# Mutating an antibody against a bacterial nucleotidyltransferase domain

The starting design is an antibody Fv, a heavy and a light variable domain, modelled against a bacterial polymerase beta nucleotidyltransferase domain-containing protein. All structures and effects here come from computation, and none from experiment.

Target: MRIVTTQYVGQLKTDPLPGDKTTLEDRSLAQITAILAEAFQDKSCSFYLFGSRATGTNNPVSDFDIAIETADDISGELSLAREHLEESNIPYIVDLVDLQATSSEFASKVQQEGFVLWRN

Starting design: VH: EVQLVESGPALVKPTQTLTLTCSFSGFSLSEVYQAVSWIRQPPGKALEWLALIYYNGAGDYITYSSSLKTRLTISKDTSKSQVVLTMTNMDPVDTATYYCARSEIDVRARYWPFDLWGRGTLVTVSS VL: QPVLTQPPSASGTPGQRVTISCSGSSSNIGSGSVSWYQQVPGTAPKLLIYGNDERPSGVPDRFSGSKSATSASLAISGLQSEDEADYYCAANGTSLEISTVFGGGTKLTVL

In silico complex, binder last:
Amino acid sequence: MRIVTTQYVGQLKTDPLPGDKTTLEDRSLAQITAILAEAFQDKSCSFYLFGSRATGTNNPVSDFDIAIETADDISGELSLAREHLEESNIPYIVDLVDLQATSSEFASKVQQEGFVLWRN
Amino acid sequence: EVQLVESGPALVKPTQTLTLTCSFSGFSLSEVYQAVSWIRQPPGKALEWLALIYYNGAGDYITYSSSLKTRLTISKDTSKSQVVLTMTNMDPVDTATYYCARSEIDVRARYWPFDLWGRGTLVTVSS
Amino acid sequence: QPVLTQPPSASGTPGQRVTISCSGSSSNIGSGSVSWYQQVPGTAPKLLIYGNDERPSGVPDRFSGSKSATSASLAISGLQSEDEADYYCAANGTSLEISTVFGGGTKLTVL
């Protein structure tokens, strides 16, 4: 009975990190995801978190940078989503980027560095 | 106390559909970024990850092993604290011990290690 | 064929230091983090190392992990007879989607 691990030692949450706002960040990201999924529910889209929060180089007040991959015209859905995000109590700036309006190099970087939040 | 227990048939005939249930306690899949995966291990062989399900605020997000995705379906019943895996068209090469395991997804740190495992259930596929 | 390559076996005597390698690619180890699992025969795997080099509570500090570009290593110092087990590396897939790939496993024998 000298196994070095037990199933109960897997508490992997980082409780002691000073200034870590993981719970608020997690709730905010989940709320952002819900707003986007609803606003784009009739469109075929993929949503990516990119930028400093996707690479882990963010500070506690960094923006949430969200990219949208789609073949559809989403100008109306973007406007609605931005309005809902502004009206929400999310305590971060959320920047939405339509990948159709970006260079192929930028879109490739998002696909290499980003994190998939949701796919319709 | 956190635990997971796999249940399902010990024997399946080739071509049949396998259904496995993971019953868990001590955590909730209605909380964001709590995940359950299925992993299998053929006798004497390596571990193979099959599927993962978690809630992300918009709904359940699901990923599958790319080589097996056409045969797999994962779902959850949060009220019963259960996750169900269905695997179609079983073949003798699918004989394995099937595990369910928990992870907490850390998007910032980019990891989701399996910190708690069930004991596993052996499924034999035999003609 | 496992996506991550480990030596199929390793051995050492009590007190020795043993390393187990794990080789991958830019799409798995290179873009994610590595975990290690210990499996005593007849039992479920147990988490040994996560986040490349972190130990869960209860894992002795003689176990350590490291990662470089597309490879990782598990080191066991002060080898003990109870360390005889199978060891698996795993990579938490690409940053785009949550997935996991395992190494082929290494059977460690304590002589």
């Amino acid at each position: 009975m000298r196994i070095v691990t037990t199933q109960y030692v897997g508490q992997l949450k980082t409780d002691p990190l000073p200034g870590d706002k993981t719970t608020l960040e997690d709730r905010s990201l989940a709320q952002i995801t819900a707003i986007l999924a609803e606003a784009f529910q009739d469109k075929s889209c993929s949503f990516y978190l990119f930028g400093s929060r996707a690479t882990g180089t963010n500070n506690p007040v960094s923006d949430f940078d969200i990219a949208i991959e789609t073949a559809d015209d989403i100008s109306g859905e973007l406007s609605l989503a931005r309005e809902h995000l502004e009206e929400s109590n999310i305590p971060y700036i959320v920047d939405l980027v339509d990948l159709q309006a970006t260079s192929s190099e930028f879109a490739s970087k998002v696909q290499q560095e980003g994190f998939v939040l949701w796919r319709n | 106390e956190v635990q997971l227990v796999e249940s399902g048939p010990a024997l399946v005939k080739p071509t049949q559909t396998l259904t496995l249930t993971c019953s868990f306690s001590g955590f909730s899949l209605s909380e964001v970024y709590q995940a359950v995966s299925w992993i299998r291990q053929p006798p004497g062989k390596a571990l193979e990850w099959l599927a993962l399900i978690y809630y992300n605020g918009a709904g359940d997000y699901i990923t599958y092993s790319s080589s097996l995705k056409t045969r797999l379906t994962i779902s959850k019943d949060t009220s019963k604290s259960q996750v169900v895996l269905t695997m179609t068209n079983m073949d003798p090469v699918d004989t394995a011990t099937y595990y369910c395991a928990r992870s907490e997804i850390d998007v910032r740190a980019r990891y989701w290690p399996f910190d708690l495992w069930g004991r596993g259930t052996l499924v034999t596929v035999s003609s | 064929q496992p996506v991550l390559t480990q030596p199929p076996s390793a051995s050492g005597t009590p007190g020795q230091r043993v390393t187990i390698s794990c080789s991958g690619s830019s799409s798995n180890i290179g873009s994610g983090s590595v975990s290690w699992y210990q499996q005593v025969p007849g039992t479920a795997p147990k988490l040994l190392i996560y986040g490349n080099d972190e130990r869960p509570s209860g894992v002795p500090d003689r176990f350590s992990g490291s990662k470089s570009a597309t490879s990782a290593s598990l080191a066991i110092s002060g080898l003990q007879s109870e360390d005889e087990a199978d060891y698996y590396c795993a990579a938490n897939g690409t940053s785009l989607e949550i997935s996991t790939v395992f190494g082929g496993g290494t059977k460690l024998t304590v002589l």

Numbering runs sequentially along each chain, and "heavy" and "light" mark antibody residues. Heavy Val32 and Tyr33 rest on a target helix at Ala30 and Asp26, and heavy Val107 reaches target Leu29 and Phe115. Heavy Asn56, Ala58 and Tyr61 gather around target Trp118, while light residues 96 to 98 meet the strand running from Phe115 to Arg119. This is our initial baseline, and any design that improves on the baseline replaces it.

## Heavy glycine 57 to leucine, heavy arginine 102 to leucine, light glutamate 97 to tyrosine

Heavy Gly57 grazes target Ala30 and Ala34, and heavy Arg102 has no steady partner. Light Glu97 touches target Val116 and forms a salt bridge with Arg119. What do three greasier side chains do?

Prediction: The effect is strongly negative, and no reliable pose emerges. Tyrosine cannot form that salt bridge, but any of the three mutations could be responsible.

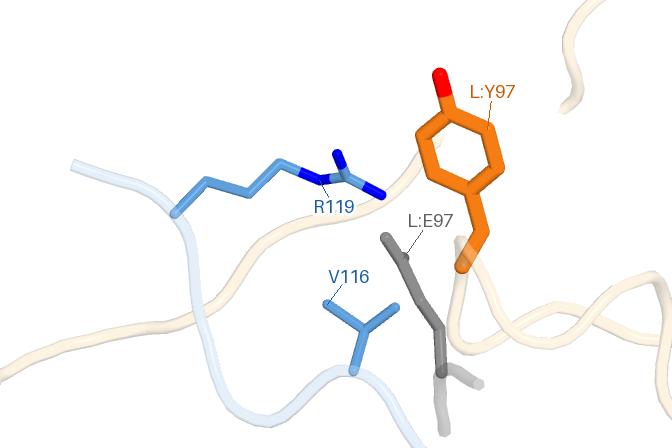
Light glutamate 97 to tyrosine near target Val116 and Arg119, with the old side chain gray, the new one orange and target residues blue. Only one of the repeated predictions is pictured each time, with dashes for its possible hydrogen bonds; the text counts only contacts that most of the models share.

## Heavy arginine 110 to methionine

In CDR-H3, Arg110 hydrogen bonds to the backbone of target Ala54 and Glu113. How does an uncharged replacement fare?

Prediction: The effect is positive, and this becomes the baseline. Met110 lies against target Phe115. The pose shifts, bringing heavy Arg108 onto target Phe64 and taking light Leu96 off target Tyr48. Flexible, nonpolar methionine probably suits the aromatic surface better than arginine.

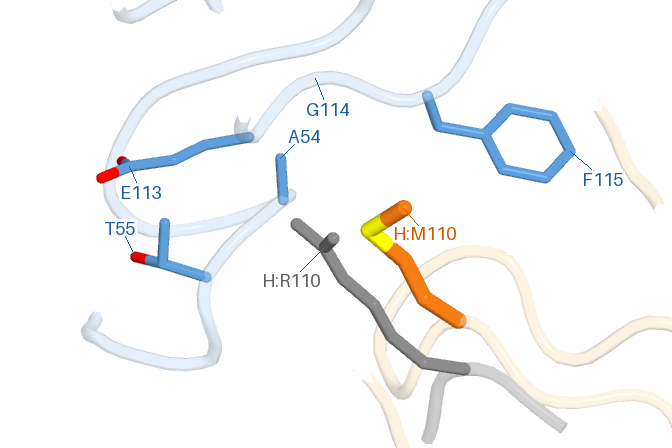
Heavy arginine 110 to methionine, with target Ala54, Glu113 and Phe115.

## Heavy aspartate 60 to tyrosine

Asp60, in CDR-H2, only brushes target Trp118. What happens with a ring here?

Prediction: The effect is strongly negative, leaving no dependable pose. So faint a contact does not explain this, though aspartate may help shape its loop.

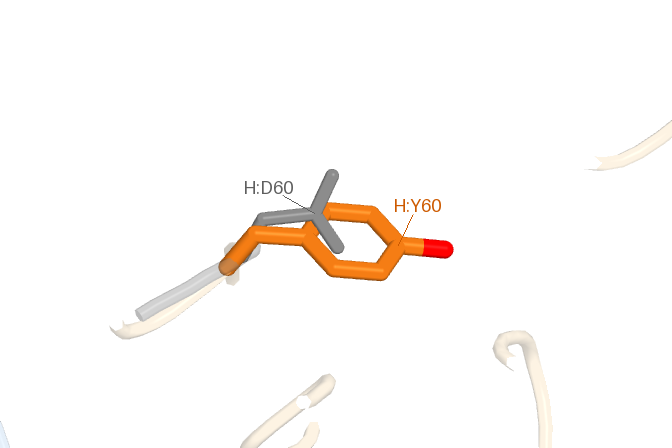
Heavy aspartate 60 to tyrosine, overlaid on the baseline pose.

## Heavy proline 113 to alanine

Pro113, in CDR-H3, makes no lasting target contact. Does its identity matter?

Prediction: The effect is negative. Alanine makes no steady contact either, but the pose moves. Light Thr94 reaches target Phe115 and the light Leu96 backbone bonds to target Arg119, while heavy Arg108 leaves target Phe64. Proline's rigidity may hold the loop in position.

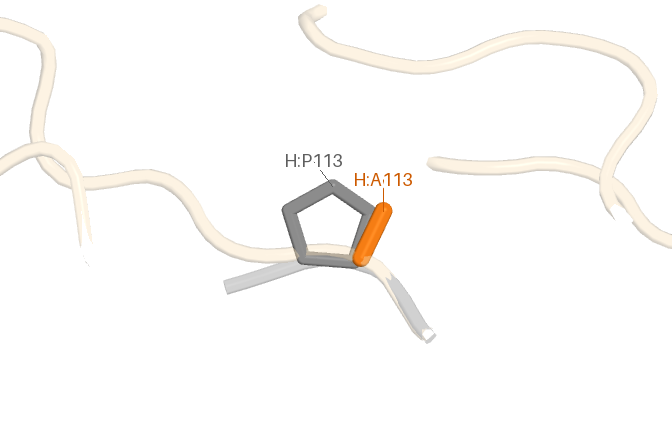
Heavy proline 113 to alanine, with the old binder overlaid on the new pose.

## Heavy valine 32 to leucine, glycine 59 to tyrosine and arginine 108 to tyrosine

Heavy Val32 rests on target Ala30, and heavy Gly59 skims Trp118. Heavy Arg108 pairs with target Glu25 and touches Phe64. How does the interface take these replacements?

Prediction: The model finds no trustworthy pose, a strongly negative effect. Crowding or the lost charge could contribute, but we cannot separate them.

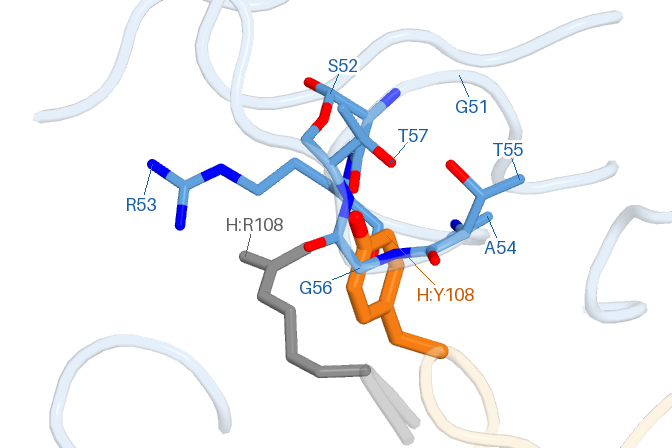
Heavy arginine 108 to tyrosine, overlaid on the baseline pose near target residues Gly51 to Thr57.

## Heavy alanine 58 to methionine

Ala58 sits against target Thr33 and Trp118. What does a longer side chain do there?

Prediction: The effect is strongly negative. Met58 keeps Trp118 but meets target Ala37 in place of Thr33, and the pose shifts. The space between helix and strand appears to suit a small residue.

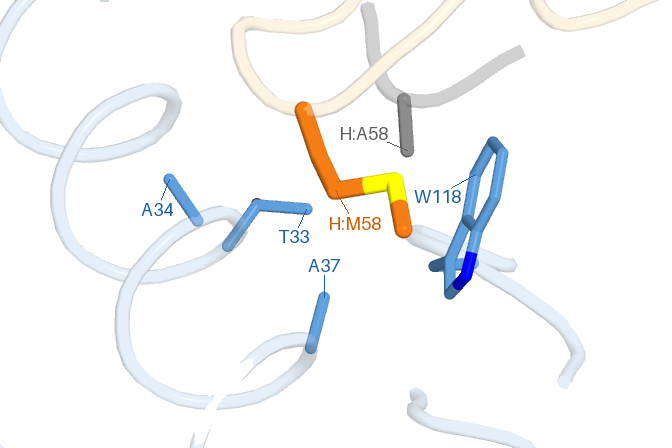
Heavy alanine 58 to methionine, with target Thr33, Ala37 and Trp118.

## Heavy tyrosine 33 to phenylalanine

Tyr33, in CDR-H1, leans on target Asp26. What is its hydroxyl worth?

Prediction: The effect is neutral, so the baseline stays. In a shifted pose, Phe33 touches both target Asp26 and Leu29, suggesting that the hydroxyl is dispensable.

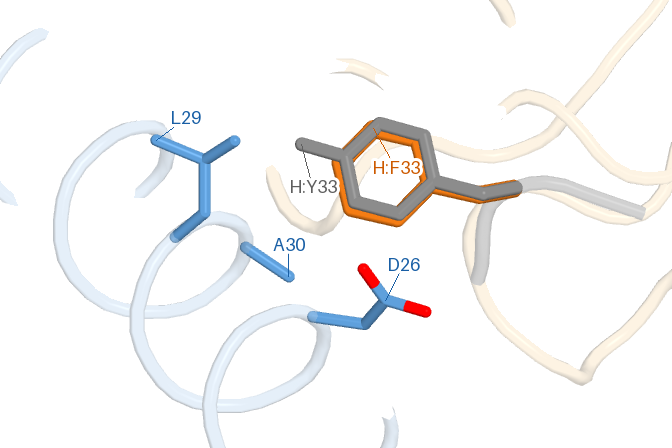
Heavy tyrosine 33 to phenylalanine by target Asp26, Leu29 and Ala30, with the old binder overlaid on the new pose.

## Heavy tyrosine 54 to isoleucine, heavy arginine 108 to serine, light glutamate 97 to serine

Heavy Tyr54 grazes target Phe115 and Val116. Heavy Arg108 meets target Glu25 and Phe64, and light Glu97 pairs with target Arg119. What follows from shrinking all three?

Prediction: A strongly negative effect follows, with no credible pose. Removing two salt bridges at once is a plausible cause, though nothing isolates it.

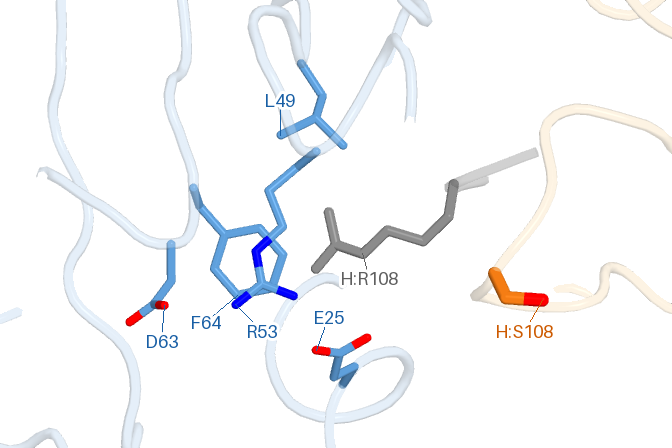
Heavy arginine 108 to serine, overlaid on the baseline pose near target Glu25, Asp63 and Phe64.

## Heavy tyrosine 33 to isoleucine

The baseline still has Tyr33 against target Asp26. How does a branched hydrocarbon compare?

Prediction: The effect is strongly negative, and the pose becomes uncertain. Since phenylalanine is tolerated, this position probably needs a flat ring more than it needs hydrophobicity alone.

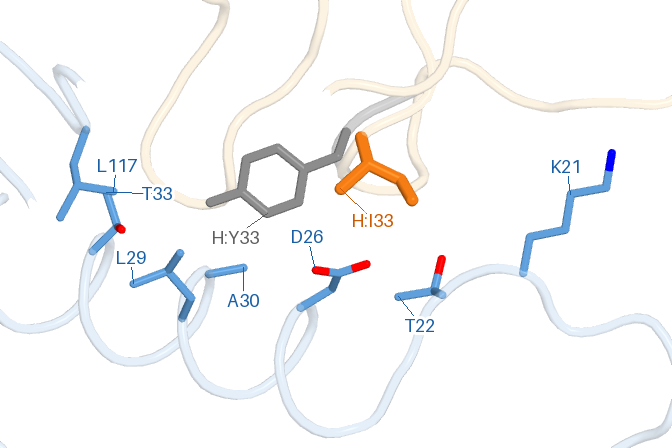
Heavy tyrosine 33 to isoleucine, overlaid on the baseline pose near target Asp26, Leu29 and Ala30.

## Heavy tyrosine 33 to aspartate and arginine 108 to aspartate

Heavy Tyr33 contacts target Asp26, while heavy Arg108 contacts Glu25 and Phe64. What do two acids do here?

Prediction: No reliable pose is found, and the effect is strongly negative. Both would face acidic target residues, so repulsion is likely, although losing the ring might suffice.

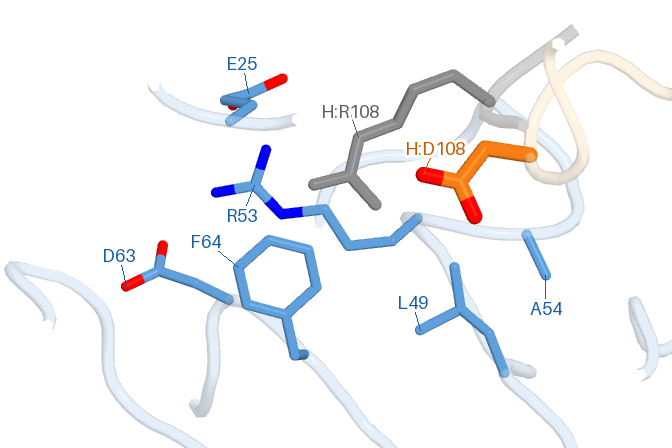
Heavy arginine 108 to aspartate, overlaid on the baseline pose near target Glu25, Asp63 and Phe64.

## Heavy tyrosine 54 to phenylalanine, aspartate 60 to arginine and isoleucine 105 to threonine

Heavy Tyr54 brushes target Phe115 and Val116, heavy Asp60 brushes Trp118, and heavy Ile105 rests on Phe115. Where does this combination take us?

Prediction: The effect is strongly negative, without a dependable pose. Threonine offers Phe115 less nonpolar surface, but the other mutations may matter as much.

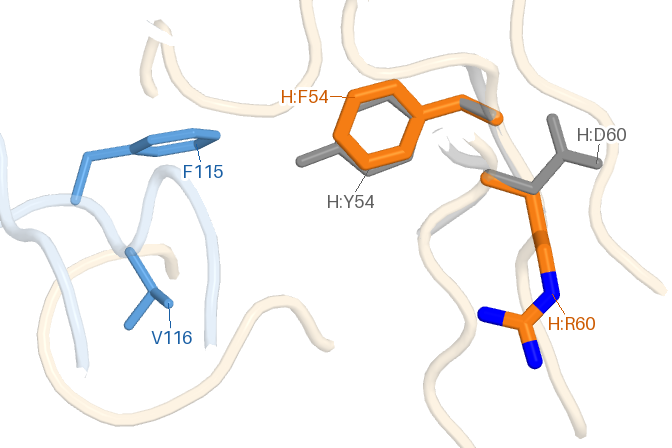
Heavy aspartate 60 to arginine and tyrosine 54 to phenylalanine, overlaid on the baseline pose with target Phe115 and Val116.

## Heavy arginine 108 to tryptophan, light leucine 96 to asparagine, light glutamate 97 to aspartate

Heavy Arg108 meets target Glu25 and Phe64, light Leu96 touches target Gln111, and light Glu97 pairs with target Arg119. What is the net result?

Prediction: The effect is positive, and all three enter the baseline. In a shifted pose, Trp108 lies on target Leu49 and Phe64. Asp97 keeps the salt bridge, while the Asn96 backbone and heavy Tyr61 also bond to target Arg119. Nonpolar packing and these added bonds may outweigh the lost Glu25 pairing, but the credit belongs to the set.

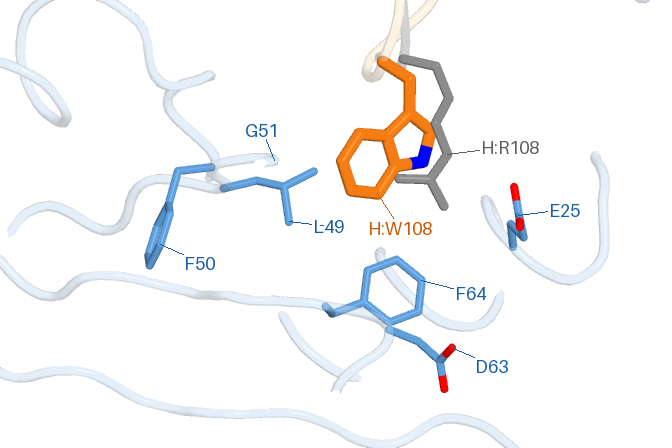
Heavy arginine 108 to tryptophan by target Glu25, Leu49 and Phe64, with the old binder overlaid on the new pose.

## Light asparagine 96 to arginine

Asn96, in CDR-L3, bonds to target Arg119 through its backbone. What does a long, basic side chain change?

Prediction: The effect is essentially nil, and Asn96 stays. Arg96 keeps the backbone bond, hydrogen bonds to target Tyr48 and forms a salt bridge with Glu69, while light Ser57 reaches target Asp15. The like charge of nearby Arg119 may cancel these gains.

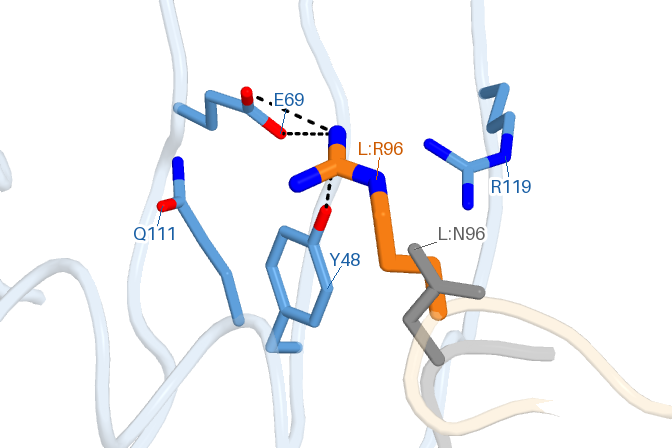
Light asparagine 96 to arginine, with target Tyr48, Glu69 and Arg119.

## Heavy tryptophan 108 to arginine, light glycine 93 to methionine

Heavy Trp108 covers target Leu49 and Phe64, and light Gly93 has no steady partner. How does arginine fare in this setting, alongside methionine?

Prediction: The effect is positive, and both are carried forward. Arg108 touches target Phe64, pairs with Glu25 and bonds to the Asp63 backbone, while Met93 makes no lasting contact. Heavy Tyr33 gains target Leu29, heavy Trp112 gains Phe115, and light Thr94 bonds to the Gly114 backbone, though heavy Tyr61 loses its Arg119 bond. Arginine may suit this partly acidic site, and methionine may reshape its own loop, but neither is tested alone.

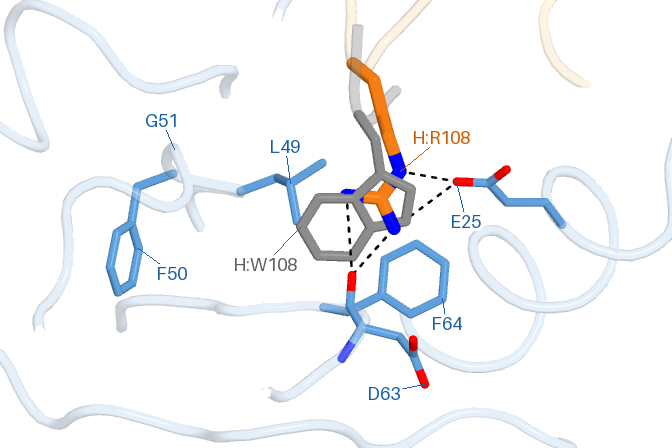
Heavy tryptophan 108 to arginine, with target Glu25, Asp63 and Phe64.

## Heavy glycine 59 to tyrosine, light asparagine 96 to serine

Heavy Gly59 skims target Trp118, and the light Asn96 backbone bonds to target Gln111 and Arg119. What comes of enlarging one and shrinking the other?

Prediction: The effect is strongly negative. Tyr59 reaches target Ala37 and Trp118, and Ser96 keeps only the Arg119 bond. As the pose shifts, heavy Asn56 and Ala58 lose their packing on Trp118, and heavy Val32 leaves target Asp26. The ring may displace its neighbours, though serine could share the blame.

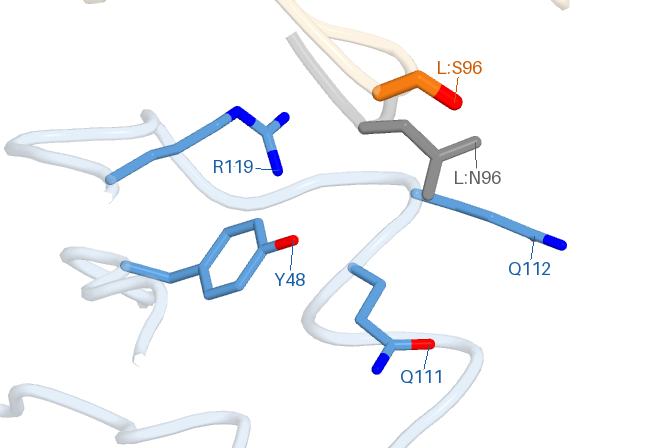
Light asparagine 96 to serine, with target Gln111 and Arg119.

## Heavy tyrosine 54 to phenylalanine and aspartate 106 to asparagine

Heavy Tyr54 grazes target Phe115 and Val116, while heavy Asp106 has no steady contact. What do two conservative mutations do?

Prediction: Their effect is strongly negative. Neither new residue holds a target contact, and the pose moves. Light Asn96 loses its bond to target Gln111 and light Asp97 its salt bridge, although light Ser57 gains target Asp15 and light Thr94 gains Phe115. The mutated residues' own contacts do not explain this, so the cause may be loop shape.

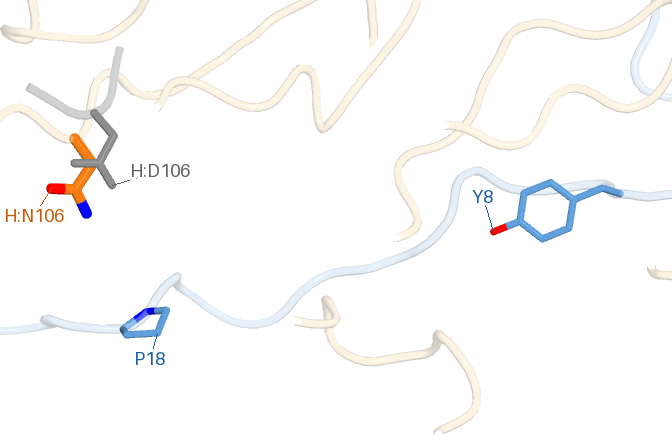
Heavy aspartate 106 to asparagine, with target Tyr8 and Pro18.

## Heavy asparagine 56 to tyrosine, aspartate 60 to glutamate and arginine 108 to asparagine

Heavy Asn56 bonds to the target's Leu117 backbone and touches Trp118, which heavy Asp60 brushes. Heavy Arg108 engages target Glu25, Asp63 and Phe64. How does this trio compare?

Prediction: The effect is strongly negative, with no credible pose. Two polar anchors change together, and either loss could be responsible.

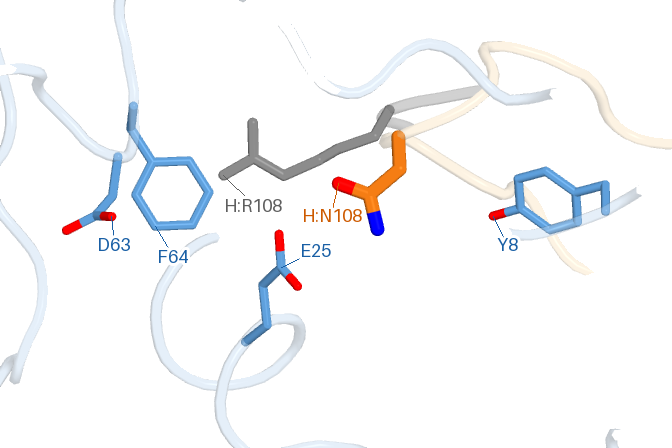
Heavy arginine 108 to asparagine, overlaid on the baseline pose near target Glu25, Asp63 and Phe64.

## What this target wants from a binder

The best design carries heavy arginine 110 to methionine and three light mutations: glycine 93 to methionine, leucine 96 to asparagine and glutamate 97 to aspartate. Its predicted advantage over the start is large, and its interface is modelled with confidence.

Final design: VH: EVQLVESGPALVKPTQTLTLTCSFSGFSLSEVYQAVSWIRQPPGKALEWLALIYYNGAGDYITYSSSLKTRLTISKDTSKSQVVLTMTNMDPVDTATYYCARSEIDVRAMYWPFDLWGRGTLVTVSS VL: QPVLTQPPSASGTPGQRVTISCSGSSSNIGSGSVSWYQQVPGTAPKLLIYGNDERPSGVPDRFSGSKSATSASLAISGLQSEDEADYYCAANMTSNDISTVFGGGTKLTVL

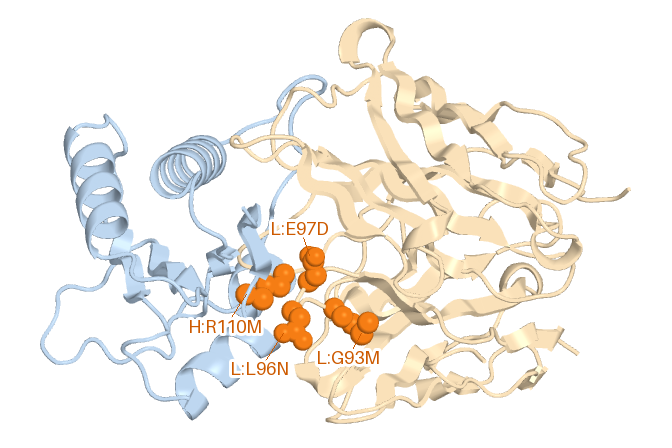
The final complex, with the target pale blue, the binder pale orange and side chains that differ from the start as orange spheres.

The predictions favor nonpolar cover for target Phe115, supplied by heavy Ile105, Val107, Met110 and Trp112 and light Ile98. At the target helix they favor an aromatic ring at heavy 33. Around target Trp118, the favored design keeps a small residue at heavy 58, with heavy Tyr61 alongside and heavy Asn56 bonding to the Leu117 backbone.

Charges frame this core. Heavy Arg108 faces target Glu25, although tryptophan there also features in an improved design. An acid at light 97 faces target Arg119, and light 96 contributes backbone bonds as either asparagine or arginine.

The predictions argue against bulk at heavy 58 and 60, isoleucine at heavy 33 and removing heavy Pro113. On the weaker evidence of combined mutations, they also discourage tyrosine at heavy 59, replacing heavy Tyr54, and acids facing target Glu25 and Asp26.